An aspartate on a short loop between two helices stands out in the largely helical binding site of the target, an ABM domain-containing protein from Roseobacteraceae. The binder is a nanobody. Every structure and binding outcome described here is computed, not measured.

Target sequence: MAHSFISSISLATALTLGPFQIATAQEAIMIVQHQVADYEEWKSVFDDALATRQSVGETAYRVLVDPADSNSVTVIFQWDTVERAQIFAADPILENGMQGAGVTSKPQFNFFKISDG

Starting nanobody: EVQLLESGGGLVQPGGSLRLSCAASGRSLSDALLAWFRQAPGKERELVSEINSSGETYYADSVKGRFTISRDNSKNTLYLQMNSLKPEDTAVYYCNALPFRPGSADHYWGQGTLVTVSS

Here is the predicted structure of the unmutated complex.
Amino acid sequence: MAHSFISSISLATALTLGPFQIATAQEAIMIVQHQVADYEEWKSVFDDALATRQSVGETAYRVLVDPADSNSVTVIFQWDTVERAQIFAADPILENGMQGAGVTSKPQFNFFKISDG
Amino acid sequence: EVQLLESGGGLVQPGGSLRLSCAASGRSLSDALLAWFRQAPGKERELVSEINSSGETYYADSVKGRFTISRDNSKNTLYLQMNSLKPEDTAVYYCNALPFRPGSADHYWGQGTLVTVSS
């Protein structure tokens, strides 16, 4: 079984992120925004995909919804590197999975390295 | 259901080159995320490189610029070209495939091929 991704508990100084663990300057944040047809259906599929996402680089996530529209979903991901997050986001397999989960808009992706300064 | 077989390992001097191959059988890998991992004696298995179904690649910092991952879907085969080899690259190299299966994280592994970099 693959292992050795940094699934870090130790960390960066960004203690305000709740369940996020900001480990080192090497780790990445990927923010994904899209509309869904039915939040509960989307969330069920999203939750079922956790093991898959972890196996390809995810180390944490937080789901946000627009207070005026609970089908406008934003997910903040922590990923082990920006490059691996970009590979995951660009894979056509992800697009198929998102459509199957009821995503109804073209997802917007933004990628960040964590800055020490 | 998917069987992966690595080849191309061997003994090589520092600065040398090797090309690893991983042939798959039982299923097409065209829709899979493919990767090379390695495990040196006494160390944890680590990701070396990966390539997604559209050909986009990742490399660990320790091999970036020296190793090139590629795939040939018509031959159902994954490759790793390793140049400028260093003693630190000595390891058993494993092929890995993650076929698309919603709700599943089943990776398939080869048995490994040994690469030894030594003068």

Numbering runs sequentially along each chain rather than following an antibody scheme. Each step mutates the template, the best nanobody so far. Initially, all three binding loops (CDR1, CDR2 and CDR3) meet the target, with CDR2 against that aspartate, Asp91.

## Step 1: positions 53, 57 and 103

Mutating serine 53 to leucine, threonine 57 to tryptophan and glycine 103 to histidine reduces predicted binding. Leucine cannot replace the hydroxyl of CDR2's Ser53, which hydrogen-bonds to target Asp91, but no reliable complex emerges to confirm this explanation.

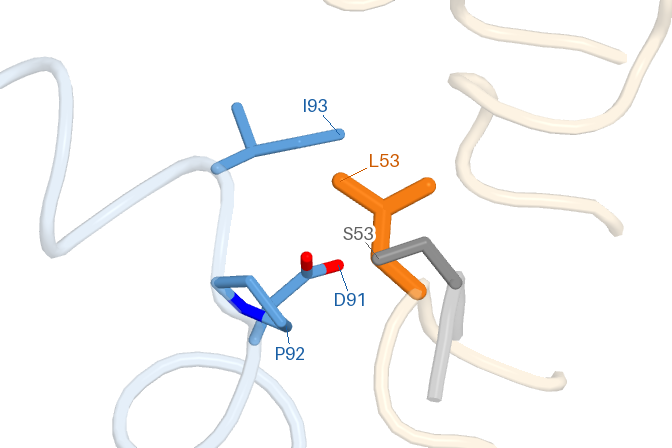
Serine 53 to leucine, overlaid on the template's pose near target Asp91, Pro92 and Ile93, with the old side chain gray, the new orange and the target blue. Only one of the repeated predictions is pictured each time, with dashes for its possible hydrogen bonds; the text follows the consensus of the predictions, so the two can differ.

## Step 2: positions 52, 57 and 104

With asparagine 52 to glycine, threonine 57 to isoleucine and serine 104 to isoleucine, the design ranks lower. Its placement is uncertain, although glycine removes a CDR2 side chain that hydrogen-bonds to the backbone of target Ile87.

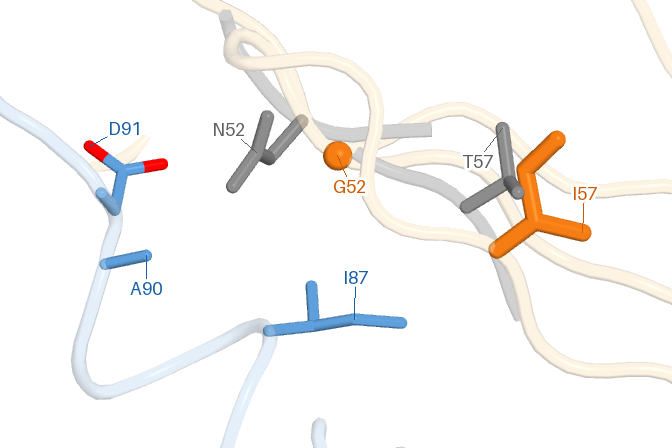
Asparagine 52 to glycine and threonine 57 to isoleucine, near target Ile87, Ala90 and Asp91.

## Step 3: positions 33, 53 and 107

Combining leucine 33 to tyrosine, serine 53 to valine and histidine 107 to tyrosine is disfavored by the calculation. The original residues contact target Val56, Asp91 and Ser55, respectively. Their replacements cannot be placed reliably, so the cause is unresolved.

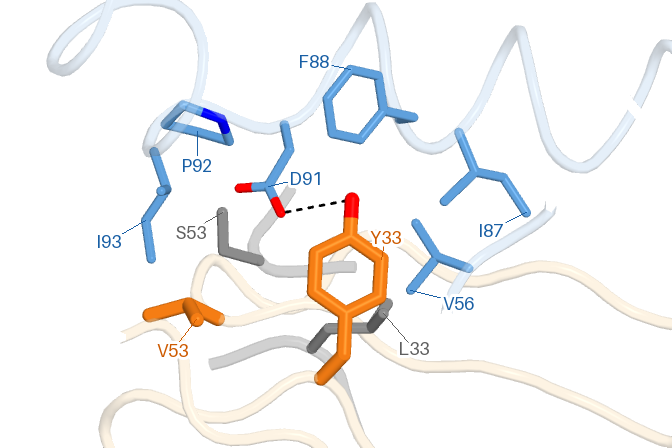
Leucine 33 to tyrosine and serine 53 to valine, near target Val56 and Asp91.

## Step 4: positions 33, 54 and 107

Leucine 33 to arginine, serine 54 to glycine and histidine 107 to asparagine bring a large predicted gain. In CDR1, Arg33 still rests against target Val56 and adds a hydrogen bond to the Ser55 backbone, as suits a long chain with a polar tip. The other two positions lose contact, which points to arginine without isolating it. This variant becomes the template.

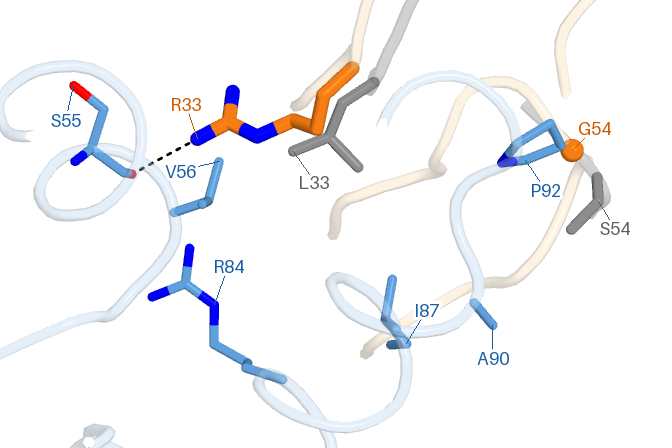
Leucine 33 to arginine and serine 54 to glycine, near target Ser55, Val56 and Pro92.

## Step 5: positions 32, 102 and 104

Alanine 32 to serine, proline 102 to glycine and serine 104 to arginine leave predicted binding essentially unchanged. Positions 32 and 102 make no lasting contact, and position 104 bonds to target Thr52 through its backbone, which arginine preserves. Binder Asp31 loses its packing against target Ile93. The template stays.

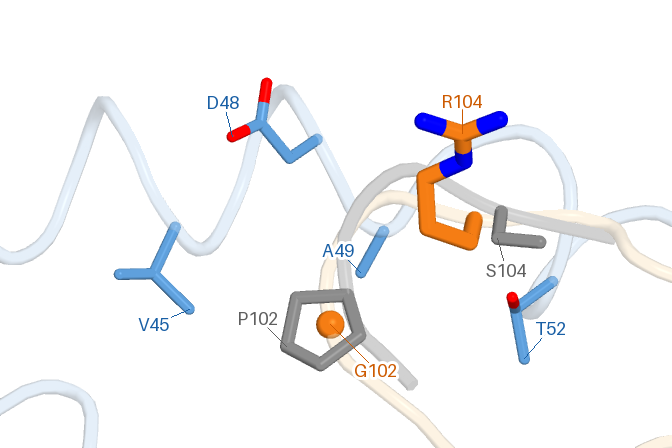
Serine 104 to arginine and proline 102 to glycine, near target Asp48, Ala49 and Thr52.

## Step 6: positions 31, 33 and 50

Aspartate 31 to phenylalanine, arginine 33 to glutamate and glutamate 50 to aspartate are together predicted to be very harmful. No dependable pose results. Glutamate cannot donate Arg33's hydrogen bond, and shortening Glu50 may strain its salt bridge with target Arg84.

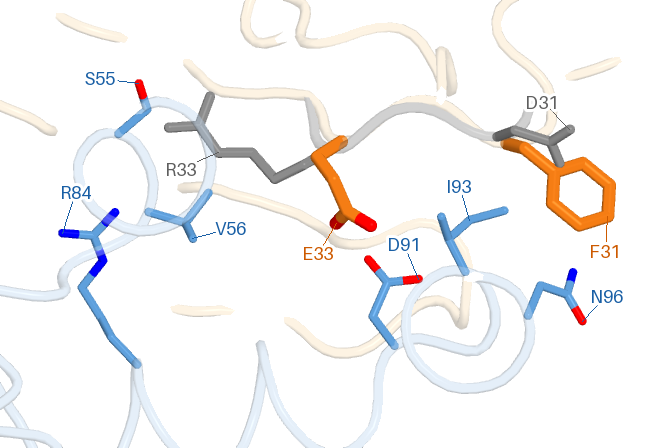
Aspartate 31 to phenylalanine and arginine 33 to glutamate, overlaid on the template's pose near target Ser55, Val56 and Ile93.

## Step 7: positions 31, 102 and 107

Aspartate 31 to serine, proline 102 to threonine and asparagine 107 to glutamate produce a large predicted loss. Contacts at these positions scarcely change and do not explain it, though binder Ser104 loses its backbone hydrogen bond to target Thr52.

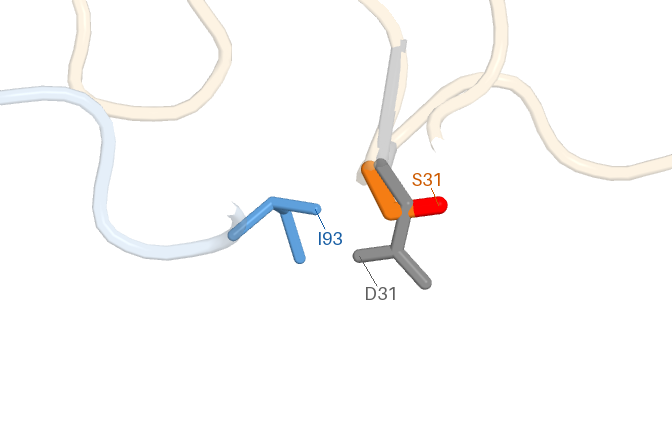
Aspartate 31 to serine, beside target Ile93.

## Step 8: positions 31 and 33

Pairing aspartate 31 to tryptophan with arginine 33 to leucine ranks far lower. The model gives no trustworthy complex. Leucine cannot hydrogen-bond to target Ser55, and tryptophan may be too bulky beside target Ile93.

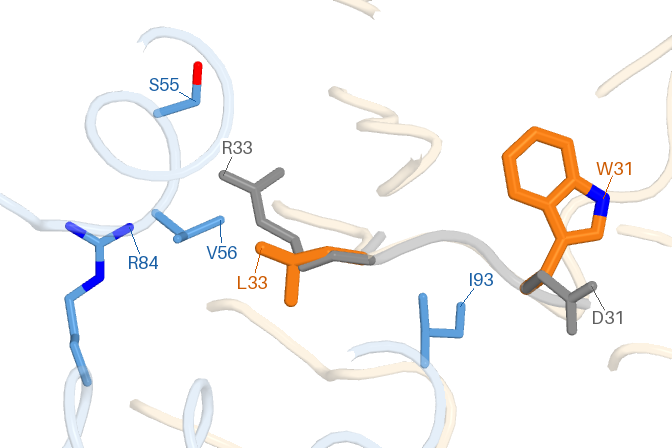
Arginine 33 to leucine and aspartate 31 to tryptophan, near target Ser55, Val56 and Ile93.

## Step 9: positions 52, 103 and 104

Asparagine 52 to arginine, glycine 103 to threonine and serine 104 to glutamine are strongly disfavored by the calculation. The new contacts are uncertain, but arginine may not fit where the compact Asn52 lies against target Ile87 and Asp91.

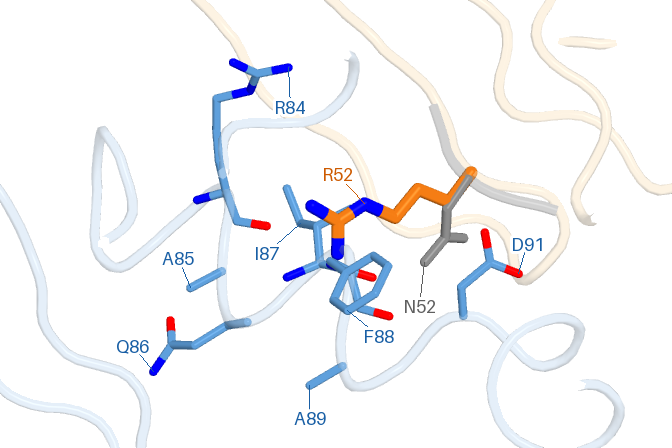
Asparagine 52 to arginine, overlaid on the template's pose near target Ile87, Phe88 and Asp91.

## Step 10: positions 33 and 100

After arginine 33 to leucine and phenylalanine 100 to serine, predicted binding is sharply reduced, with no convincing pose. In the template, CDR3's Phe100 lies against target Thr52, Phe88 and Ile93. A small polar serine probably cannot cover this mostly nonpolar patch, although losing Arg33 may also contribute.

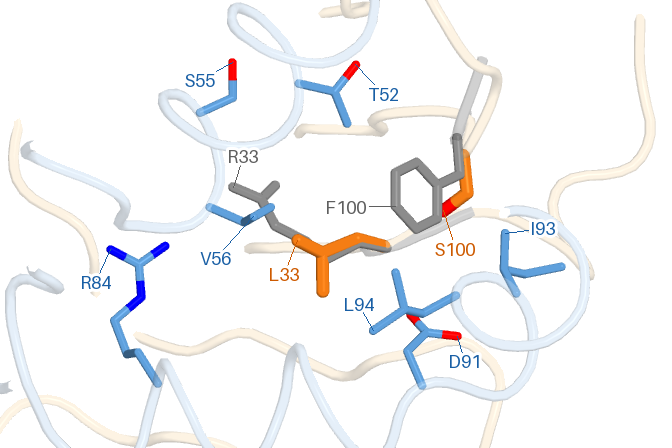
Phenylalanine 100 to serine and arginine 33 to leucine, overlaid on the template's pose near target Thr52, Val56 and Ile93.

## Step 11: positions 98 and 100

Leucine 98 to valine with phenylalanine 100 to tryptophan is predicted to be helpful. Val98 settles against target Thr52, Ser55 and Val56, which leucine only grazes. The larger Trp100 ring keeps phenylalanine's partners and reaches target Ala49. Closer packing plausibly explains the gain, and both mutations enter the template.

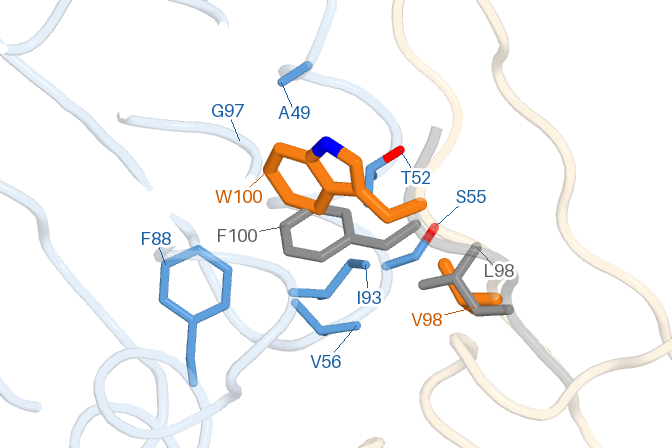
Phenylalanine 100 to tryptophan and leucine 98 to valine, near target Ala49, Thr52, Val56 and Phe88.

## Step 12: positions 98 and 105

Valine 98 to alanine and alanine 105 to glycine give a predicted loss. Ala98 gives up valine's packing, and binder Asn107 loses a hydrogen bond to target Ser55. Position 105 only brushes target Ala51 either way, but glycine may loosen CDR3.

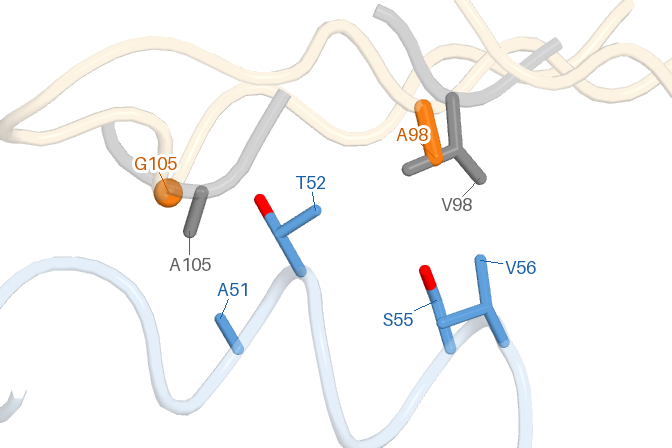
Valine 98 to alanine and alanine 105 to glycine, near target Ala51, Thr52, Ser55 and Val56.

## Step 13: positions 98, 99 and 100

The variant with valine 98 to alanine, proline 99 to serine and tryptophan 100 to phenylalanine ranks higher and becomes the template. Ala98 again makes little contact, but Phe100 now meets target Arg53 and Val56 alongside Thr52 and Phe88. Binder Ala105 gains packing against target Ala49 and Thr52, and Arg33 bonds further to Ser55, although binder Lys64 loses a salt bridge with target Glu83. Removing proline may let CDR3 reseat, which could explain why alanine 98 is accommodated here.

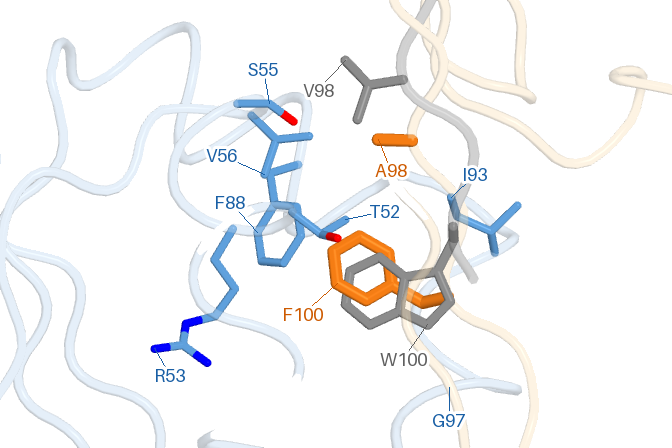
Tryptophan 100 to phenylalanine and valine 98 to alanine, near target Thr52, Arg53, Val56 and Phe88.

## Step 14: positions 53, 57 and 58

Serine 53 to alanine, threonine 57 to aspartate and tyrosine 58 to methionine greatly reduce predicted binding. Ala53 keeps the backbone hydrogen bond to target Asp91 but loses the side-chain one, while Met58 retains tyrosine's packing partners. The missing hydroxyl may matter, as may Asp57's negative charge near target Glu83.

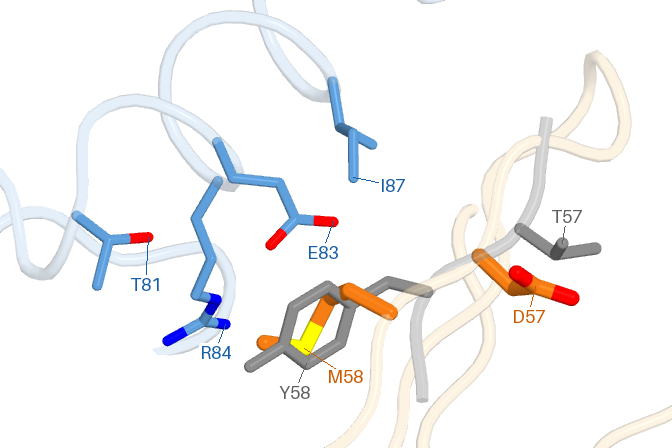
Tyrosine 58 to methionine and threonine 57 to aspartate, near target Glu83, Arg84 and Ile87.

## Step 15: positions 57 and 99

Threonine 57 to valine and serine 99 to glycine are predicted to be harmless, with no clear gain. Both positions only skim the target before and after. Binder Asp106 adds a backbone hydrogen bond to target Thr52, but the template is retained.

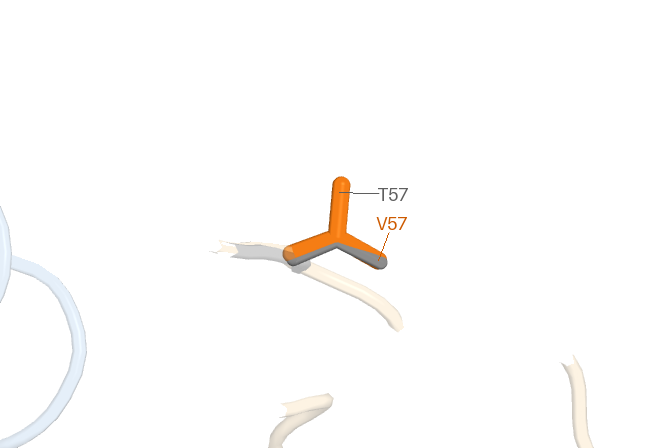
Threonine 57 to valine, with no target residue near enough to draw.

## Step 16: positions 52 and 53

Asparagine 52 to threonine with serine 53 to arginine causes a large predicted loss. The hydrogen bonds from these CDR2 positions to target Ile87 and Asp91 disappear, leaving only glancing contact. The new arginine forms no salt bridge with Asp91, suggesting that fit matters more here than opposite charge.

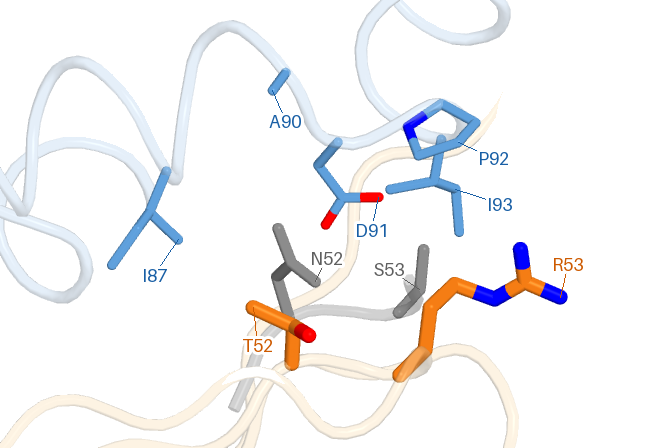
Serine 53 to arginine and asparagine 52 to threonine, near target Ile87, Asp91 and Ile93.

## The final design and the target's preferences

The best design comes from step 13. It ranks far higher than the start and has a confidently predicted interface, carrying Arg33, Gly54 and Asn107 from step 4, plus Ala98 and Ser99.

Final nanobody: EVQLLESGGGLVQPGGSLRLSCAASGRSLSDARLAWFRQAPGKERELVSEINSGGETYYADSVKGRFTISRDNSKNTLYLQMNSLKPEDTAVYYCNAASFRPGSADNYWGQGTLVTVSS

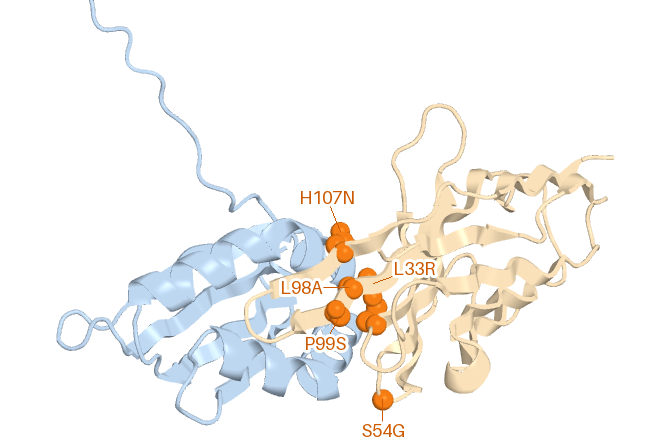
The final complex, with the target pale blue, the binder pale orange and side chains that differ from the start as orange spheres.

The predictions favor small polar side chains in CDR2, with Asn52 bonding to the backbone of target Ile87 and Ser53 to target Asp91. Nearby, the binder's acidic Glu50 pairs with target Arg84, and its Tyr58 lies against target Glu83 and Arg84. Across the site, the favored design holds target Ser55 through hydrogen bonds from Arg33 and Asn107, places an aromatic ring at position 100 against target Thr52 and Phe88, and packs a small Ala105 against target Ala49.

Tested changes at binder positions 32 and 99 are tolerated. The calculation disfavors variants that replace Asn52, Ser53 or Arg33, shorten Glu50, or remove the ring at position 100, although each of these mutations comes with others, so its individual cost is inferred.